Side-chain replacements in a minibinder against a Ferrimicrobium phage integrase central domain-containing protein

Target sequence: MESVTRKWITLVSRNLSPTTVRGYMGWIDRKIVPALGMLPLADVTAAHLDRLYRDLTVRGSAPASVRQVHAIIRRIINQGMKWGWVESNPALLASHLS

Starting binder sequence: SDKALEEFKNDMRDSLNNIRGLIEEARQAPEIDPELLEEIKEMLEDLMKDLQKKLKNSPEYRDAVKYFIGELKKVIEAYKKLQ

The two are predicted to dock like this:
């Protein structure tokens, strides 16, 4: 998961300001990579994502923050599909705990 | 706790920067994607709702929440200029 995430941020940062890139890096470094980065992209499931979203909520993240993390993960995995790294996007099946 | 407040501030900052990025992406596109505009609108509405709820329910967050509401209003104005 970390490799596709780092490649995705490199791709999108070409057209974004440094402040905007820092915002994406904040979510990636503080939430996404710590929870999912050790998993192979093909092994990431909707259950892994739902567990992450529950954990964020328990730790005090606002519902809007959880939805933004989810949206970023959807975009990362969708780009992984376009690159041929996976054939499906499990983020489309996650419950969006809110 | 001070760690919970710091985490809240980090999350709000990252949220606003993320939305600013999507607005810039929409502005720079040769054709504005209506689905992207709707996504940005929903994110702005959700964030304002969460900030207003936090302001009502968590007095210890009051100064941080007021600051982020002010910043969010600026981002809402930038979003309106896309239309």
């Amino acid at each position: 998961m970390e490799s596709v995430t780092r490649k995705w941020i490199t791709l999108v940062s070409r057209n974004l300001s440094p402040t905007t890139v820092r915002g994406y890096m904040g979510w990636i470094d503080r939430k996404i990579v710590p929870a999912l980065g050790m998993l192979p992209l093909a092994d990431v499931t909707a259950a892994h994502l739902d567990r992450l979203y529950r954990d964020l909520t328990v730790r005090g993240s606002a519902p809007a923050s959880v939805r933004q993390v989810h949206a970023i993960i959807r975009r990362i995995i969708n780009q992984g599909m376009k690159w041929g790294w996976v054939e499906s996007n499990p983020a489309l099946l996650a419950s969006h705990l809110s | 706790s001070d760690k919970a407040l710091e985490e809240f501030k980090n999350d709000m900052r990252d949220s606003l920067n993320n939305i600013r990025g999507l607005i810039e992406e929409a502005r720079q596109a040769p054709e504005i994607d209506p689905e992207l505009l709707e996504e940005i609108k929903e994110m702005l509405e959700d964030l304002m709702k969460d900030l207003q709820k936090k302001l009502k329910n968590s007095p210890e967050y009051r100064d941080a929440v007021k600051y982020f509401i002010g910043e969010l209003k600026k981002v809402i104005e930038a979003y309106k200029k896309l239309q």

All structures and outcomes described here are computed predictions, and none has been checked by experiment.

1. The M12I mutant was predicted to bind worse than the reference, meaning the best design so far, here the starting binder. Met12, in the binder's first helix, had only grazed the target's Ala62 and Ser65. The mutant could not be placed reliably on the target, and such light contacts do little to explain the setback.

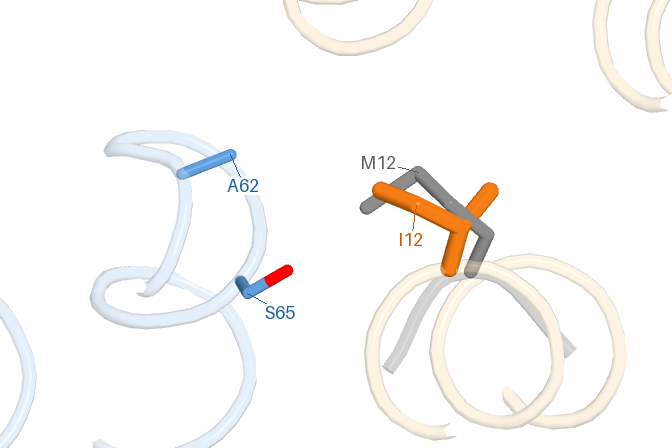
M12I near target Ala62 and Ser65, with the old side chain in gray, the new one in orange and target residues in blue. These views use one predicted model apiece and draw its polar contacts as dashes; some don't hold up in repeat predictions, and the text doesn't count them.

2. D11P, also in the first helix, came out behind in the prediction. Binder Asp11 had rested against the target's Trp27, formed salt bridges with Arg30 and Lys31, and hydrogen-bonded to Ser61. No dependable binding mode emerged with proline, which lacks the charge and may also have distorted the helix.

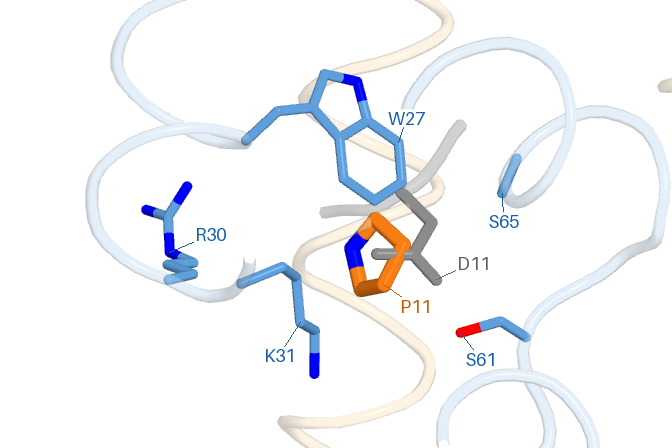
D11P with target Trp27, Arg30, Lys31, Ser61 and Ser65.

3. With D50Q, in the second helix, predicted binding was worse. Binder Asp50 had lain against the target's Ala62 and accepted a hydrogen bond from the backbone of Ala64. The mutant's placement was uncertain, but a longer, neutral amide plausibly suited this spot less well than a compact carboxylate.

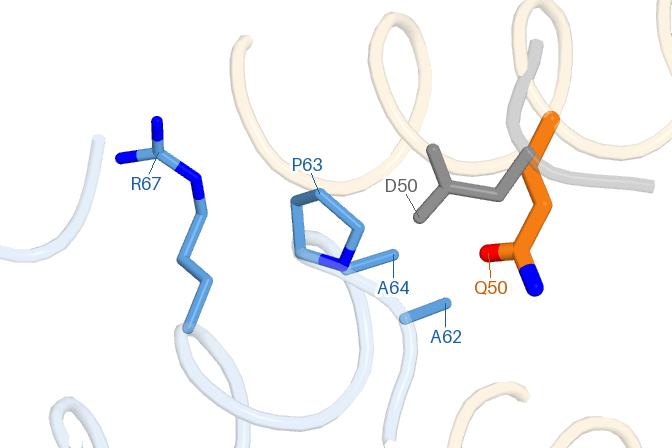
D50Q with target Ala62, Pro63, Ala64 and Arg67.

4. The first-helix replacement D14R was predicted to bind worse. Binder Asp14 had sat against the target's Gly26 and Trp27, with a backbone hydrogen bond to Trp27 and a salt bridge to Arg30. Arginine gave no trustworthy complex, probably because it brought extra bulk and a positive charge to a site beside Arg30.

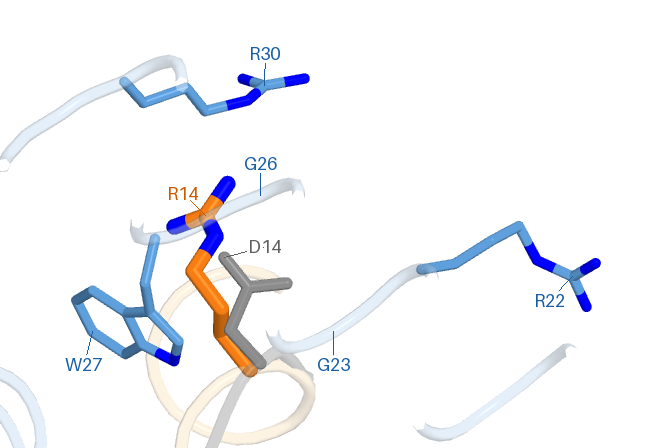
D14R with target Gly26, Trp27 and Arg30.

5. D46S came out about level with the reference in the prediction. Asp46, in the binder's second helix, had leaned on the target's Arg67 and formed a salt bridge with it. Serine touched target Ala64 instead, while binder Ser15 gained contact with target Gln68. The salt bridge thus seemed dispensable, or at least easily compensated.

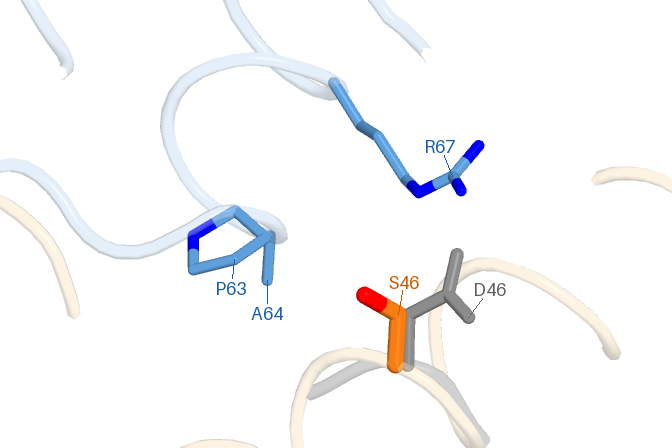
D46S with target Pro63, Ala64 and Arg67.

6. The D46Q mutant was predicted to bind better and became the reference. Glutamine gave up the aspartate's pairing with target Arg67 and settled against Pro63 and Ala64, at the start of a target helix. Its longer, uncharged side chain apparently covered this small nonpolar patch more fully than serine had.

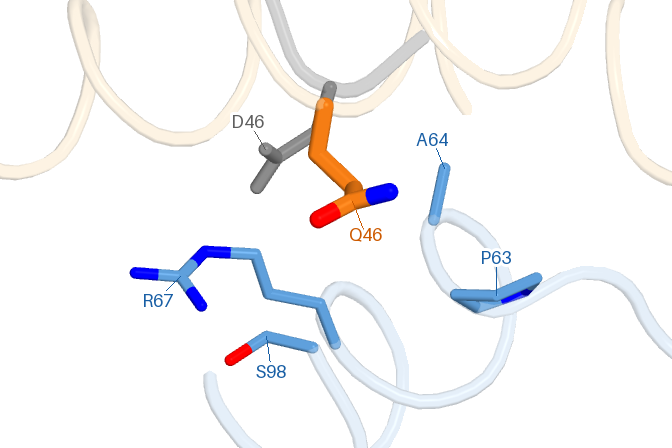
D46Q with target Pro63, Ala64 and Arg67.

7. M43E fell far behind the new reference in the prediction. Met43, in the binder's second helix, had lain against the target's Gln68, and the mutant had no well-defined position on the target. Exchanging a flexible nonpolar chain for a carboxylate may have imposed the cost of stripping water from a charge without adequate return.

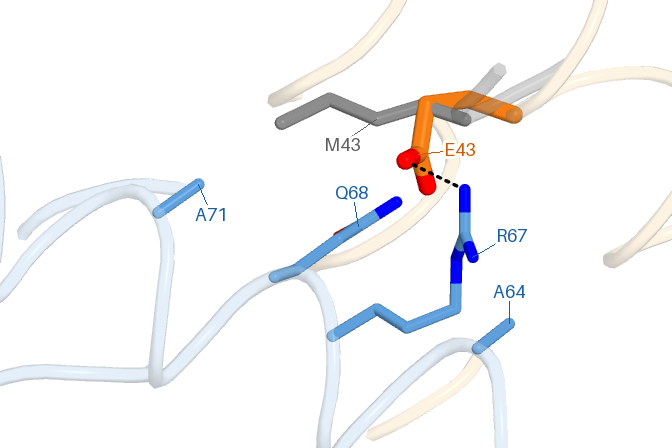
M43E with target Ala64, Arg67, Gln68 and Ala71.

8. Predicted binding was far worse for E25D. Glu25, in the binder's first helix, had formed a salt bridge with the target's Arg75, and no reliable complex was found with aspartate. Since the charge was retained, the shorter reach or aspartate's weaker preference for helices may have been responsible.

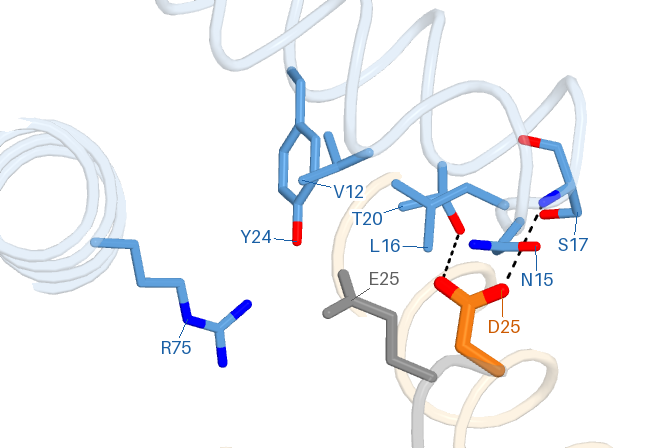
E25D with target Thr20, Tyr24 and Arg75 among the surrounding residues.

9. The E39A mutant came out behind in the prediction. Glu39, in the binder's second helix, had paired with the target's Arg74. Alanine can form no such salt bridge, and the mutant's placement was uncertain, suggesting that a long acidic side chain helped to secure this part of the interface.

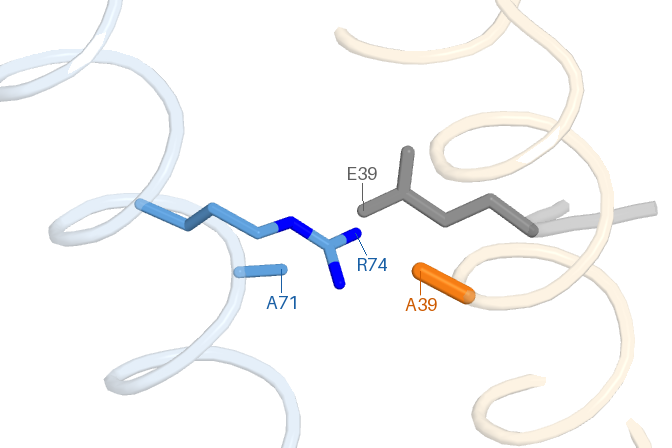
E39A with target Ala71 and Arg74.

10. N18F was predicted to bind far better and became the reference, with D46Q retained. In the previous reference, Asn18 of the binder's first helix had touched the target's Tyr24 and Gln68 and hydrogen-bonded to the latter. Phenylalanine kept both neighbors and reached target Ala71 and Ile72, so burial of nonpolar surface probably contributed to the gain. Binder Ser15 now supplied a hydrogen bond to target Gln68, and binder Glu39 added a salt bridge with target Arg75.

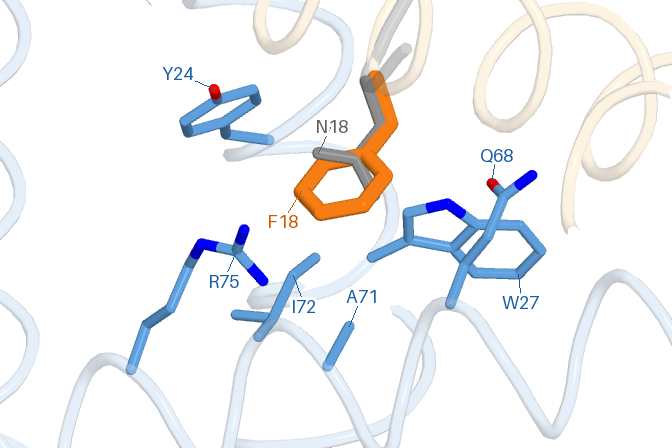
N18F with target Tyr24, Gln68, Ala71 and Ile72.

11. I32P left predicted binding about unchanged and was not kept. Position 32 lay in a binder loop, where neither isoleucine nor proline made lasting contact with the target. The loop apparently accommodated proline's restricted backbone without benefit to the interface.

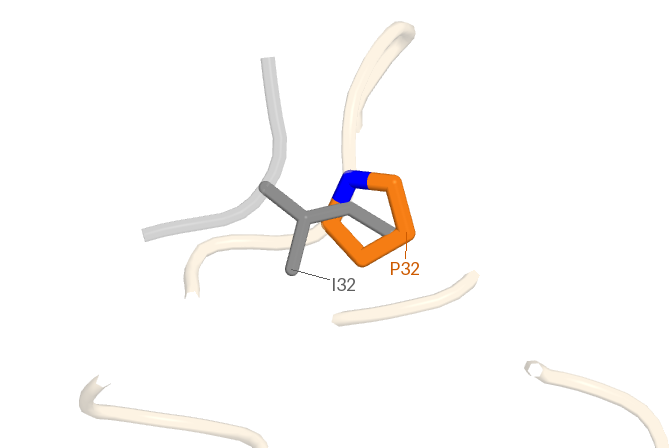
I32P, with no target residue close enough to be drawn.

12. In the prediction, D11T came out far behind. Threonine still rested against the target's Trp27 but lacked the aspartate's salt bridge to Arg30. Binder Glu7 also lost its salt bridge to that arginine, and binder Asn10 its backbone hydrogen bond. The charge at position 11 therefore seemed to organize a wider polar network.

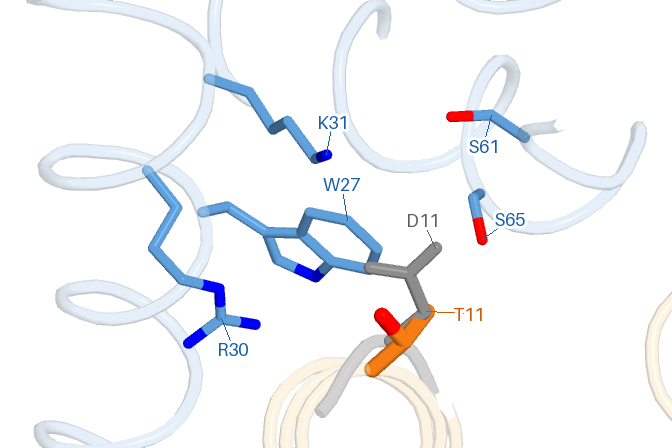
D11T with target Trp27, Arg30 and Lys31.

13. The D50N mutant was predicted to bind worse. Asparagine preserved the contact with target Ala62 and the hydrogen bond to the Ala64 backbone, and also touched Pro63, while binder Glu25 regained its salt bridge with target Arg75. These contacts did not explain the decline. A charged acceptor may simply have been better than a neutral one at the start of a target helix, where exposed backbone NH groups favor negative charge.

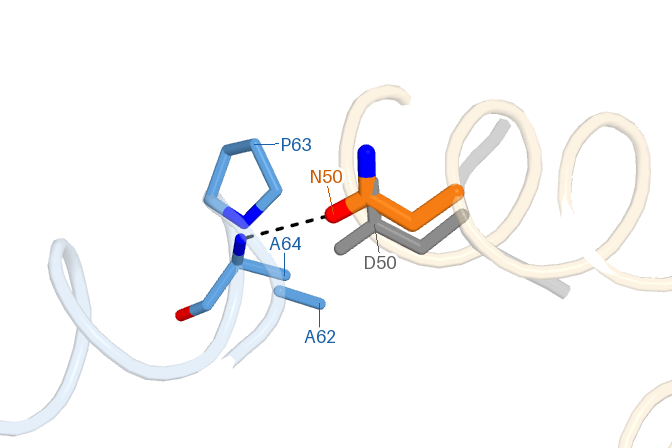
D50N with target Ala62, Pro63 and Ala64.

14. F18V was predicted to bind about as well as the reference, which kept Phe18. Valine stayed against the target's Tyr24 and Gln68, losing Ala71 and Ile72 but gaining Gly23. Polar contacts shifted too: binder Asp11 gained a hydrogen bond to target Ser65, while binder Glu24 lost bonds to target Thr20 and the Ser17 backbone. Nonpolar character thus appeared more important at position 18 than an aromatic ring.

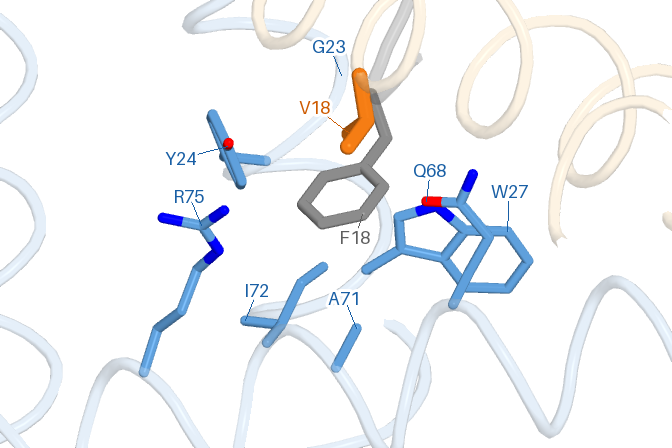
F18V with target Gly23, Tyr24, Gln68, Ala71 and Ile72.

15. For D50S, the prediction was worse binding. Serine only brushed the target's Ala62, Pro63 and Ala64 and lacked the aspartate's hydrogen bond to the Ala64 backbone. Binder Gln46 also lost contact with target Pro63. Together with the glutamine and asparagine mutants, this pointed to a preference for negative charge at position 50.

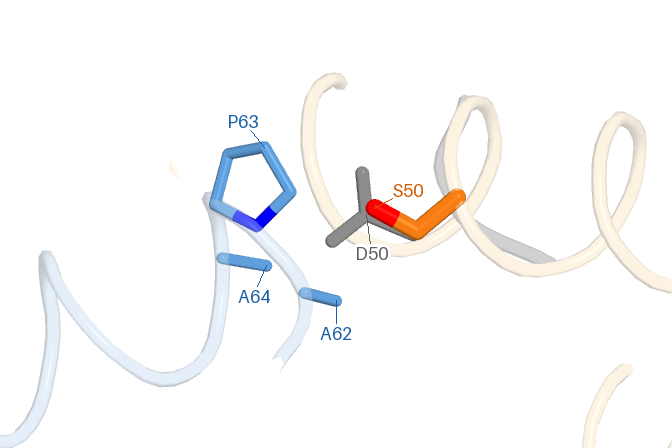
D50S with target Ala62, Pro63 and Ala64.

16. The D11W mutant was predicted to bind far worse. Whereas aspartate had engaged the target's Trp27 and Arg30, tryptophan lay against Ala62 and Ala64 and hydrogen-bonded to Ser65. Binder Glu7 lost its salt bridges to target Arg30 and Lys31, and binder Asn10 its backbone hydrogen bond to Arg30. Although binder Glu25 paired with target Arg75, the new contacts apparently could not make up for the disrupted network.

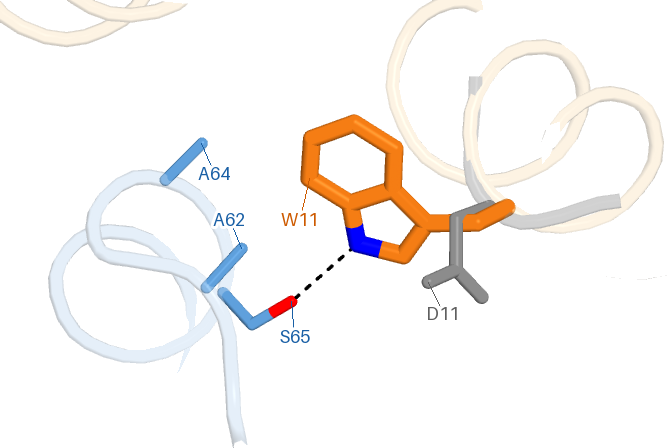
D11W with target Ala62, Ala64 and Ser65, the old binder laid onto the new pose.

17. D14E came out far behind in the prediction. Glutamate kept the contacts with target Gly26 and Trp27 and the salt bridge to Arg30, and now also pressed against that arginine. Binder Asn10 lost its backbone hydrogen bond to target Arg30, and binder Arg13 no longer lay near it. These changes hardly accounted for so large a drop, although both this mutant and D14R suggested little room for a longer side chain.

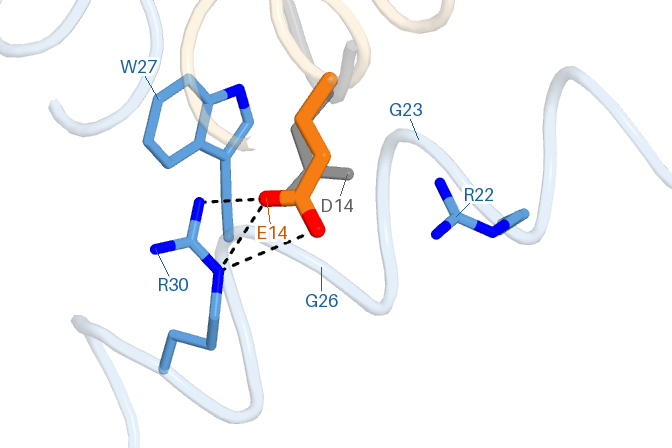
D14E with target Gly26, Trp27 and Arg30.

18. With Q46M, predicted binding stayed about the same, and glutamine was retained. Methionine covered the target's Pro63 and Ala64 as glutamine had, and also touched Arg67. Binder Phe18 gained contact with target Trp27, and binder Glu39 a salt bridge with target Arg67, without net benefit. Reach, more than the amide group, seemed to matter at position 46.

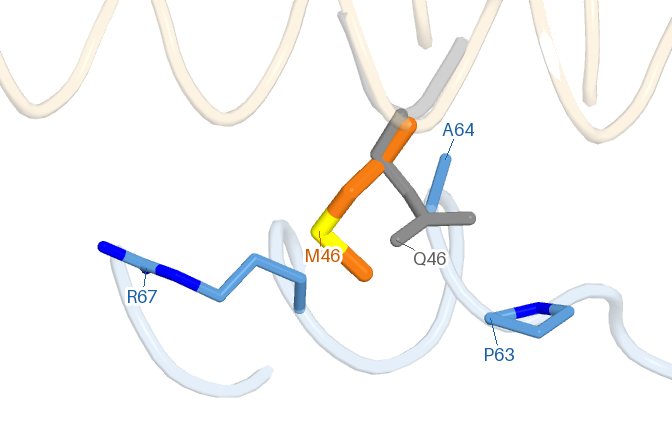
Q46M with target Pro63, Ala64 and Arg67.

19. E39D was predicted to bind worse. Glutamate had bridged the target's Arg74 and Arg75, whereas the shorter aspartate held only Arg74. Binder Glu25 picked up target Arg75 and Tyr24, and binder Phe18 touched target Trp27, but binder Glu24 lost its hydrogen bond to the target's Ser17 backbone. Taken with E39A, this suggested that position 39 benefited from both charge and length.

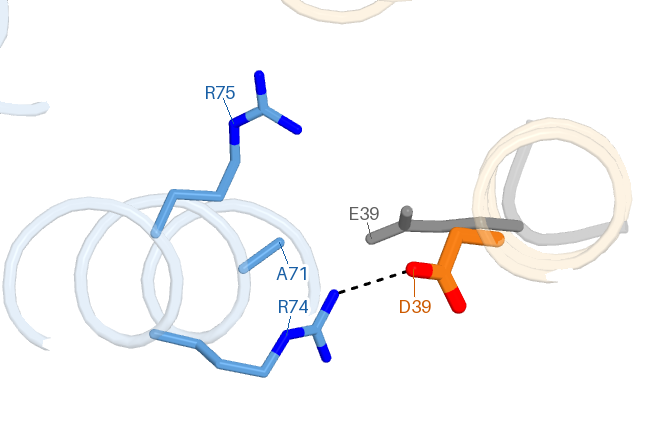
E39D with target Ala71, Arg74 and Arg75.

The best design overall was N18F/D46Q. It was predicted to bind far better than the starting binder, and its interface was modelled with confidence.

Final binder sequence: SDKALEEFKNDMRDSLNFIRGLIEEARQAPEIDPELLEEIKEMLEQLMKDLQKKLKNSPEYRDAVKYFIGELKKVIEAYKKLQ

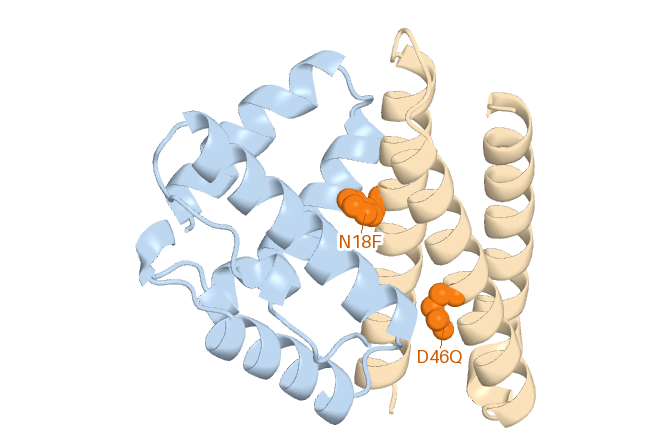
The whole final complex, with the target in pale blue, the binder in pale orange and the side chains changed by N18F/D46Q as orange spheres.

Against this target, the predictions favored nonpolar contacts surrounded by precisely placed acids. Binder position 18 called for a hydrophobic side chain against target Tyr24 and Gln68, with phenylalanine and valine performing similarly. Position 46 favored a long, uncharged one, glutamine or methionine, over target Pro63 and Ala64. Methionine was preferred to glutamate at position 43, which lay against target Arg67 and Gln68 in the final model.

Among the binder's acids, the predictions favored Asp11 and Asp14 beside target Trp27 and Arg30, Asp50 at the backbone of target Ala64, and Glu39 reaching target Arg74 and Arg75. Glutamate was also preferred to aspartate at binder position 25, although its salt bridge was absent from the final model. The changes to avoid were removing the charge at binder positions 11, 39 or 50, reversing it at 14, introducing it at 43, and putting isoleucine in place of Met12. Nor were aspartate and glutamate interchangeable: at positions 14, 25 and 39, the predictions favored the original length even when the charge was preserved.